# Side-chain edits to a minibinder against a halobacterial HTH domain protein

Target, a helix-turn-helix (HTH) domain protein from Halobacteria: MRTVRDDEGNRYLLLKRSAESSRVRDPETGEERHVENDALSPVEGESPLETAARGVPPNVRRVVTVAHDDRSLGLLAEIADRGPVGVRTLLDAYDLCESDLHGLLAEFRAAALIEEARVAGERGYAATEETVAALSVLRD

Starting minibinder, 79 residues: PSKREKARKLIKLVEEDPEVRKYVKIWAEEFQDWKGLSHLDVDEVIKDEDFMAGLVGRMMGNIHLVESLMKKVAKILRQ

Folding the sequences together gives this model.
């Protein structure tokens, strides 16, 4: 199975190549259809599993990739629910060492899951709107 | 390669690629806060081999995330 794209840049899973057309699956809708071979190009550097993951909204994909265990996910959910929240408050409230907390905060910031905010004149964080939306989807 | 060798390569990549620089500065700021170095200019610490070797160590502990967000950095770390 391979990743292919059309002339508009849409990505598909190549299910079966025939002489003039191929059966493809749209990862976002799950729909299968036949597309002319002339309208498809192979995609290098993307596995079919990465293409299948496109069926999950980008913000949800970032949350599940970055917050990949219960502690990480719990911290992200608490920042979303309690935010804006200070770093000192997070350290005092949860059983996290400073190195673990700052590593998780860096990861969350780099993935645009949280953003800096001031809390009583101190450094703190709040969840981005995309993160709140992603968590709403996951909790639904 | 040692963490210091990876740090030298990362410093060079940060200099050459604005997207990598933005990503690495986020990590650097959090590492500065953890180490009590927030008084230092982030643009200067990302040029310092000792600081960056420590940062490389932190990023290597999260290599799967680094790869998902910034493959160019992950390539340096995986050497």
């Amino acid at each position: 199975m391979r990743t292919v794209r059309d002339d508009e840049g849409n990505r598909y899973l190549l299910l079966k190549r025939s002489a003039e057309s191929s059966r493809v699956r749209d990862p976002e809708t799950g729909e299968e259809r036949h597309v002319e071979n002339d309208a498809l190009s192979p995609v290098e550097g993307e596995s079919p599993l990465e293409t299948a993951a496109r069926g999950v909204p980008p913000n949800v994909r970032r949350v599940v990739t970055v917050a990949h265990d219960d502690r990480s996910l719990g911290l992200l959910a608490e920042i979303a629910d309690r935010g804006p929240v200070g770093v000192r408050t997070l350290l005092d409230a949860y059983d996290l060492c400073e190195s673990d907390l700052h590593g998780l905060l860096a990861e969350f910031r780099a993935a645009a899951l949280i953003e800096e905010a001031r809390v009583a004149g101190e450094r703190g964080y709040a969840a981005t709107e995309e993160t709140v939306a992603a968590l709403s989807v996951l909790r639904d | 390669p040692s963490k210091r060798e990876k740090a030298r390569k990362l410093i060079k990549l940060v200099e050459e690629d604005p997207e990598v620089r933005k990503y690495v500065k986020i990590w650097a700021e959090e590492f500065q806060d953890w180490k009590g170095l927030s008084h230092l200019d982030v643009d200067e610490v990302i040029k310092d081999e000792d600081f960056m070797a420590g940062l490389v160590g932190r990023m290597m502990g999260n290599i799967h995330l680094v790869e998902s967000l910034m493959k160019k950095v992950a390539k340096i770390l995986r050497q």

The site centres on a helical stretch of the target from Glu98 to Ala110, where small residues lie among larger and charged ones. It also takes in target Thr65 and His68, and the strand residues Glu116, Arg123 and Tyr125.

All structures and binding outcomes here are computed predictions, not assay results. Each variant edits the parent sequence, meaning the best binder so far, and is compared with it.

## 1. Leu69Ser

Leu69Ser is predicted to be highly advantageous. The starting design has no reliable placement on the target, whereas the variant docks with Ser69, in binder helix 4, hydrogen-bonded to target Glu107. A small hydroxyl group probably suits this carboxylate better than leucine's hydrocarbon does. The variant becomes the parent sequence.

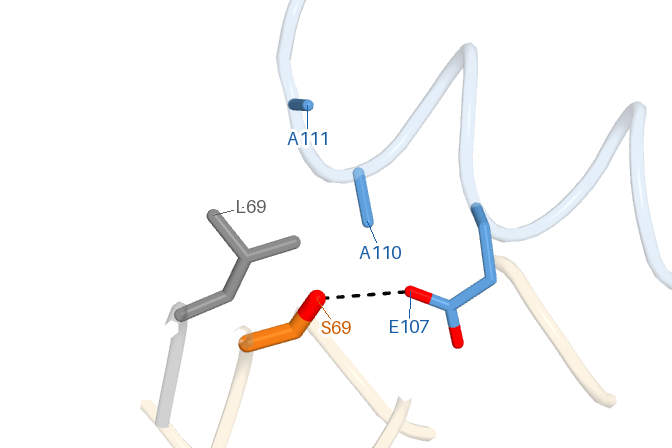
Leu69Ser beside target Glu107, Ala110 and Ala111, with the old side chain gray, the new one orange and target residues blue. These views use one predicted model apiece and draw its polar contacts as dashes; the discussion ignores those that don't recur across predictions.

## 2. Trp27Phe + Asp33Leu

Trp27Phe + Asp33Leu, both in binder helix 2, is expected to hurt. Trp27 rests against target Gly103, Ala106 and Glu107 and hydrogen-bonds to the last, which phenylalanine's ring cannot do. Leu33 keeps the aspartate's contacts with target His102 and Arg123. Binder Tyr23 and Ser69 also lose their bonds to Glu107, and the binder's Glu29 backbone its bond to Arg123, suggesting a wider loosening of polar contacts.

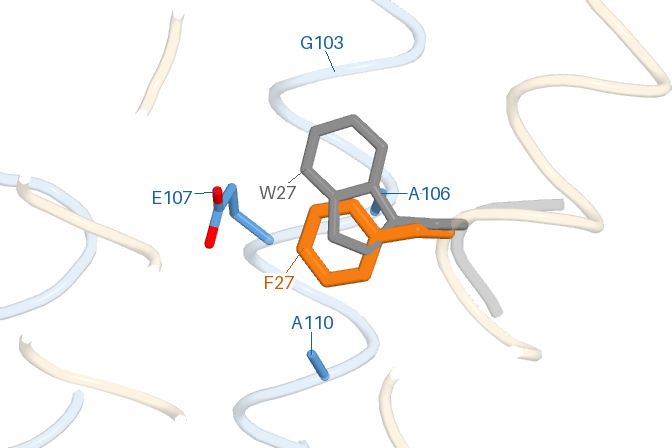
Trp27Phe with target Gly103, Ala106, Glu107 and Ala110.

## 3. Glu30Met + Asp33Glu

Glu30Met + Asp33Glu is predicted to be very damaging. In the parent sequence, Glu30 forms salt bridges with target Arg109 and Arg123 and hydrogen bonds with His102 and Tyr125. Methionine lacks the carboxylate for this network, a likely reason the variant cannot be placed reliably, although the longer acid at 33 may contribute.

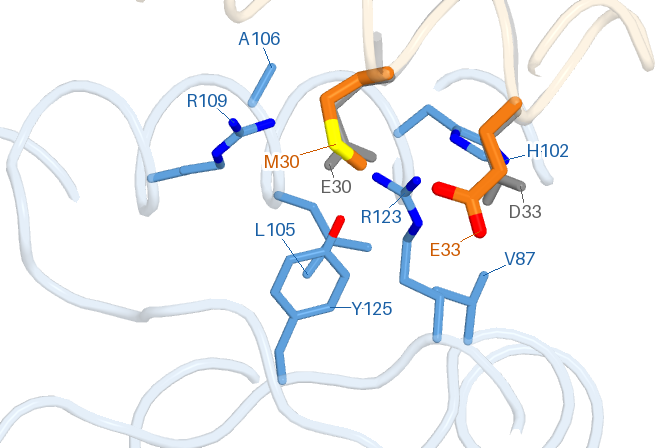
Glu30Met + Asp33Glu among target His102, Arg109, Arg123 and Tyr125.

## 4. Glu29Thr + Ser68Arg

The pair Glu29Thr + Ser68Arg is expected to hurt badly, and no dependable complex emerges. Threonine cannot keep Glu29's salt bridge to target Arg109, while arginine replaces a helix 4 serine that only grazes target Thr65. The lost bridge is a plausible cause, but the edits are not separated.

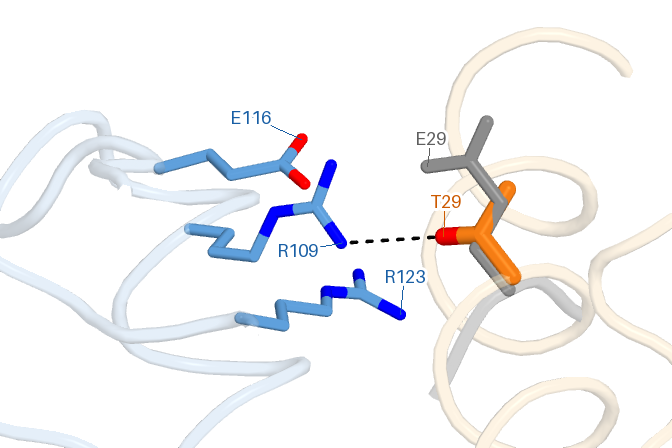
Glu29Thr near target Arg109, Glu116 and Arg123.

## 5. Trp27Ala + Leu65Tyr

Trp27Ala + Leu65Tyr is predicted to be severely harmful. Alanine removes the indole that covers the target helix and bonds to its Glu107. Binder Leu65 sits against target Val66, His68 and Glu107, where tyrosine may be too bulky. Either change could explain why the docking becomes uncertain.

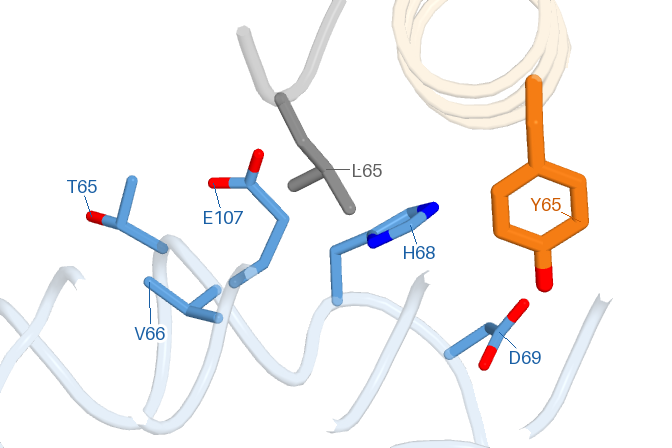
Leu65Tyr laid onto the parent's pose, with target Val66, His68 and Glu107.

## 6. Tyr23Phe + Glu30Val

Together, Tyr23Phe + Glu30Val are expected to hurt greatly. Phenylalanine lacks the hydroxyl that links Tyr23 to target Glu107, and valine offers no charge to target Arg109 and Arg123. With both polar groups gone from helix 2, the model finds no convincing arrangement.

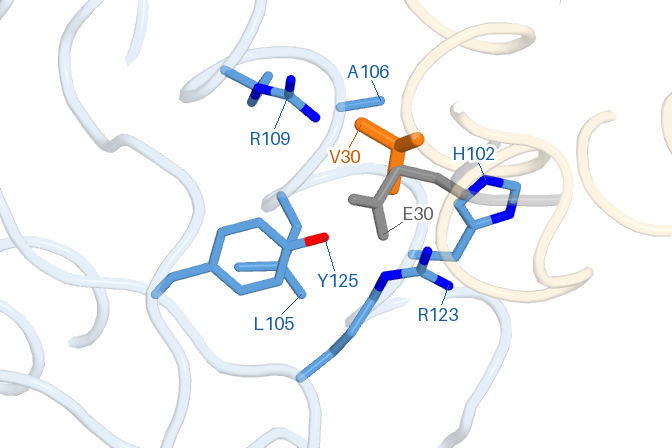
Glu30Val with target His102, Arg109, Arg123 and Tyr125.

## 7. Ile26Lys + Asp33Arg

Ile26Lys + Asp33Arg is predicted to be strongly damaging, leaving the binder without a clear position. Ile26 ordinarily nestles against target Ala106, Arg109 and Ala110, and Asp33 against target His102 and Arg123. Both edits put positive charge beside an arginine, so repulsion is a reasonable inference.

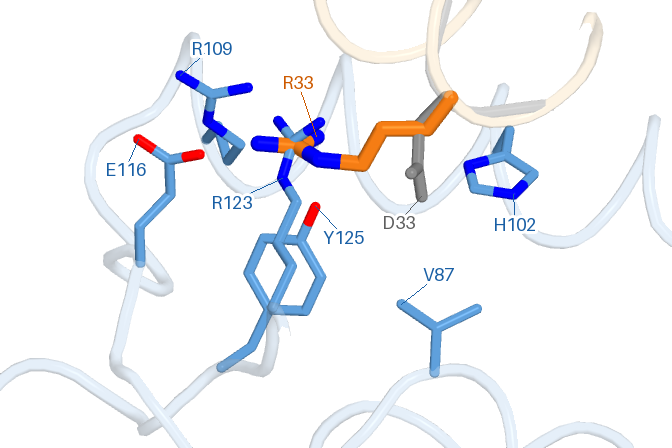
Asp33Arg laid onto the parent's pose, near target His102, Arg109 and Arg123.

## 8. Glu30Lys

Glu30Lys is predicted to be very harmful. It reverses the charge that pairs with target Arg109 and Arg123, and no trustworthy complex remains. As a single edit, it ties the loss directly to position 30, probably through broken polar contacts and added repulsion.

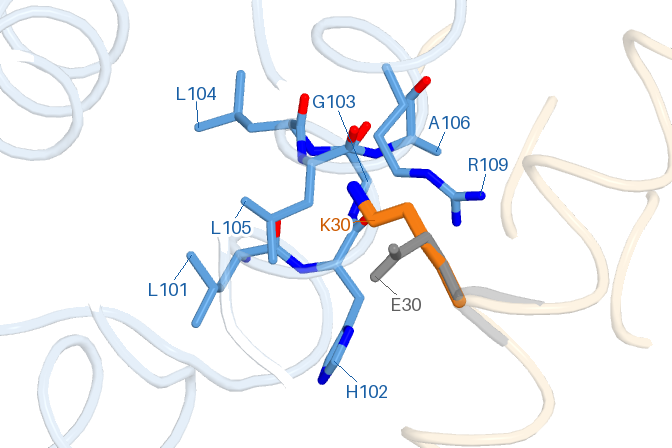
Glu30Lys laid onto the parent's pose, with target His102, Leu105, Ala106 and Arg109.

## 9. Tyr23Asn + Trp34Ile

Tyr23Asn + Trp34Ile is expected to hurt severely. Asparagine is polar but probably too short to reach target Glu107 as tyrosine does. Trp34, in helix 2, lies across target Glu98, Ser99 and His102, a surface that compact isoleucine may cover poorly. The variant's placement is too uncertain to check either idea.

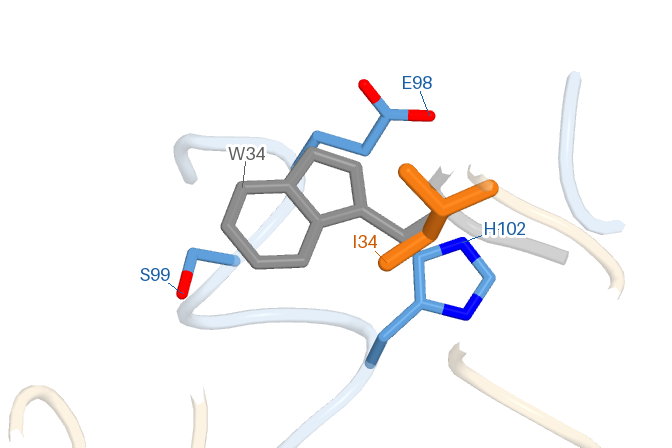
Trp34Ile beside target Glu98, Ser99 and His102.

## 10. Asp33Asn + Trp34Met

Asp33Asn + Trp34Met is predicted to be helpful, and both edits enter the parent sequence. Asn33 gives up contact with target His102 but adds a hydrogen bond to Arg123, while flexible Met34 keeps the tryptophan's partners. Binder Glu30 gains packing against target Tyr125, yet loses its Arg123 salt bridge and comes near the like-charged Glu116. These mixed changes do not establish which edit brings the benefit.

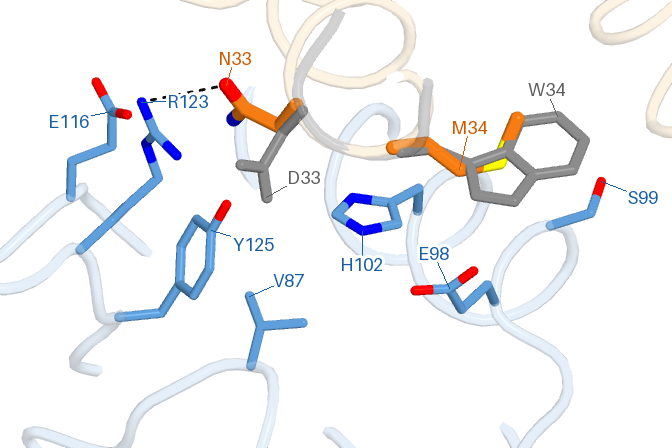
Asp33Asn + Trp34Met with target Glu98, Ser99, His102 and Arg123.

## 11. Ile26Gln + Met34Val

Ile26Gln + Met34Val is predicted to be highly damaging, and the binder no longer docks convincingly. Glutamine brings a polar amide to the methyl groups of target Ala106 and Ala110. Valine, branched near the backbone like the isoleucine of variant 9, may fall short of target Glu98, Ser99 and His102.

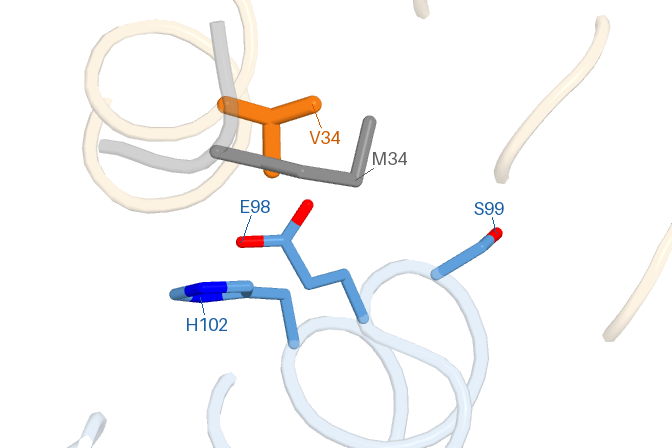
Met34Val laid onto the parent's pose, with target Glu98, Ser99 and His102.

## 12. Ser38Asp + Ser69Lys

Ser38Asp + Ser69Lys is expected to hurt a great deal. Binder loop position 38 only brushes target Arg123 before and after. Lys69 bonds to the backbone of target Ala110 instead of to Glu107, despite its complementary charge. Its length may carry it past the partner that serine reaches.

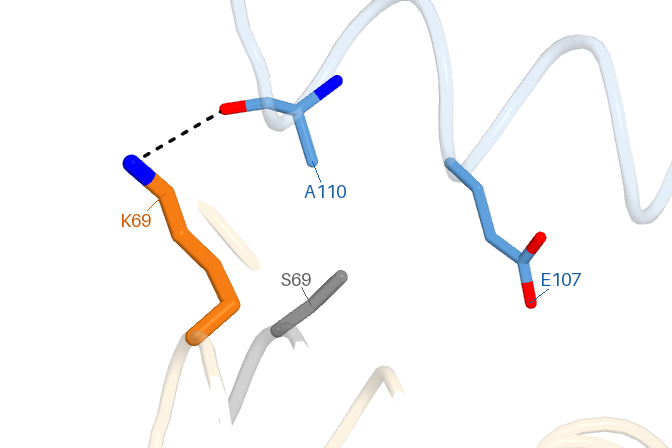
Ser69Lys near target Glu107 and Ala110.

## 13. Asn62Phe + His64Asp

In helix 4, Asn62Phe + His64Asp is predicted to be strongly harmful. Asn62 scarcely meets target Gly103, whereas Phe62 presses against Gly103, Leu104 and Glu107. Position 64 makes no lasting target contact in either form. Although packing is gained elsewhere, binder Leu65 loses target His68 and Glu107, and Ser69 loses its hydrogen bond, so the ring may be displacing the helix.

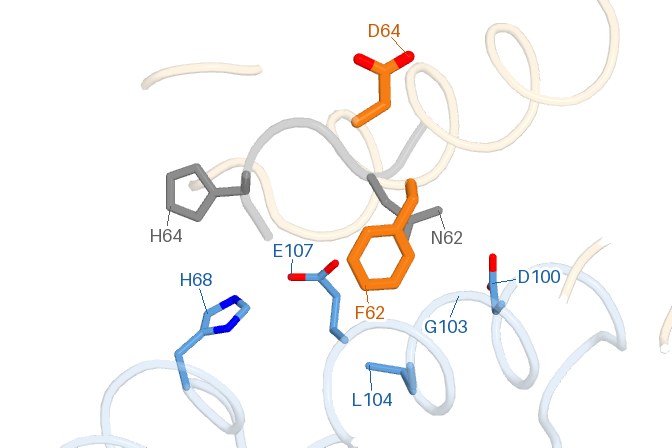
Asn62Phe + His64Asp with target His68, Gly103, Leu104 and Glu107.

## 14. Tyr23Leu + Ser69Ala

Tyr23Leu + Ser69Ala is predicted to be severely damaging. Each edit removes a hydroxyl bonded to target Glu107, leaving Leu23 against target Ala110 and Ala69 without a steady partner. Binder Trp27 also loses its bond to Glu107, and Leu65 its packing there. A new bond from binder His64 to target His68 apparently cannot compensate.

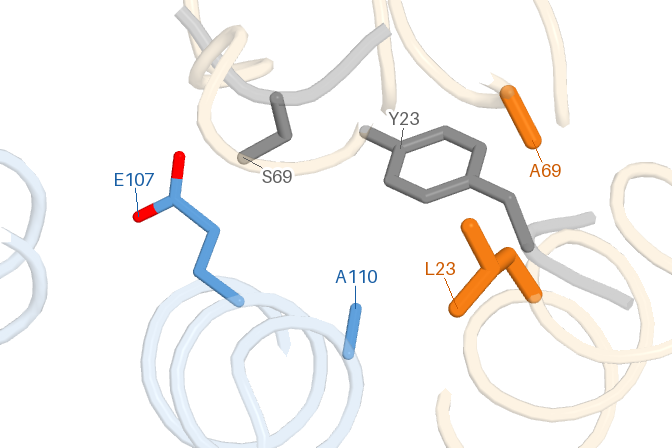
Tyr23Leu + Ser69Ala beside target Glu107 and Ala110.

## 15. Arg58Phe + Ser68Arg

Arg58Phe + Ser68Arg is expected to help, and it becomes the parent sequence. In helix 4, Phe58 trades a hydrogen bond to target Ser99 for packing across Ser99, His102 and Gly103. Arg68 reaches further than serine, bonding to the backbone of target Thr65 and leaning on target His68. Binder Asn62 gains a bond to the Ser99 backbone, and Leu65 shifts from His68 onto target Gly103 and Leu104. The helix appears better seated, though neither edit can be credited alone. Arg68's presence here also points to Glu29Thr as the likelier problem in variant 4.

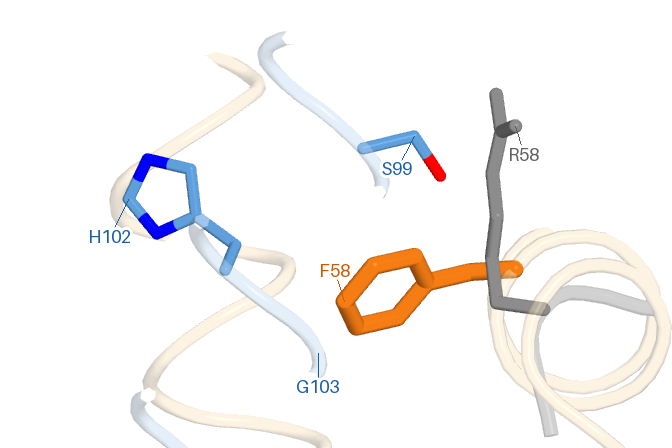
Arg58Phe with target Ser99, His102 and Gly103.

## 16. Asn62Met + Leu65His

Asn62Met + Leu65His is predicted to be very harmful. Met62 touches target Gly103 but forfeits the bond to the Ser99 backbone. The more polar His65 leaves leucine's place on target Gly103, Leu104 and Glu107, merely skimming Arg71 and Asp100. Binder Arg68 loses its contacts too, suggesting that this part of helix 4 pulls away.

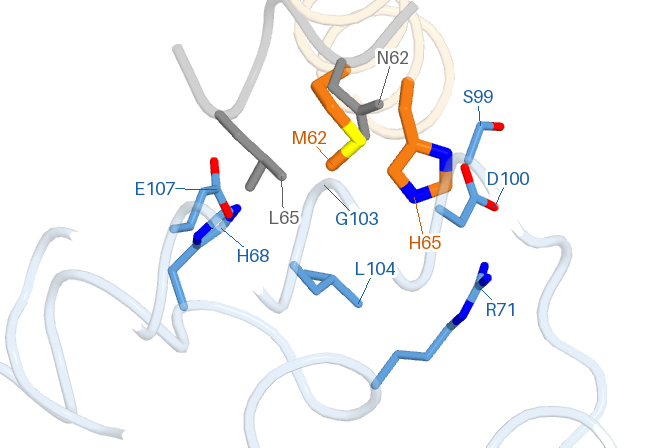
Asn62Met + Leu65His among target Ser99, Asp100, Gly103, Leu104 and Glu107.

## The final design and what the target favors

Variant 15 is the best overall, combining Asp33Asn + Trp34Met + Arg58Phe + Ser68Arg + Leu69Ser. It has a confidently modelled interface and is predicted to bind far better than the start.

Final sequence: PSKREKARKLIKLVEEDPEVRKYVKIWAEEFQNMKGLSHLDVDEVIKDEDFMAGLVGFMMGNIHLVERSMKKVAKILRQ

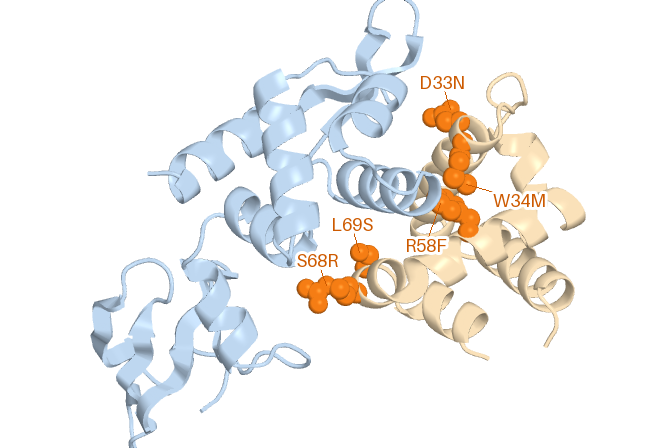
The whole final complex, with the target pale blue, the binder pale orange and side chains that differ from the start as orange spheres.

The predictions favor an interface carried by binder helices 2 and 4, with two polar centres. Tyr23, Trp27 and a small Ser69 donate hydrogen bonds to target Glu107. Acidic Glu29 and Glu30 pair with target Arg109, while Glu30 bonds to target His102 and Tyr125, and Asn33 to target Arg123 and Tyr125.

Around these, the models prefer nonpolar binder side chains along the target helix: Ile26, a flexible Met34, an aromatic Phe58 and Leu65. An amide at 62 and a long arginine at 68 reach the target's backbone.

The predictions disfavor positive charge at binder positions 26, 30 and 33, loss of the donors to target Glu107, short branched residues at 34, polar replacements at 26 or 65, and large nonpolar groups at 62. Only Leu69Ser and Glu30Lys are assessed alone, so the other preferences are inferences from paired edits.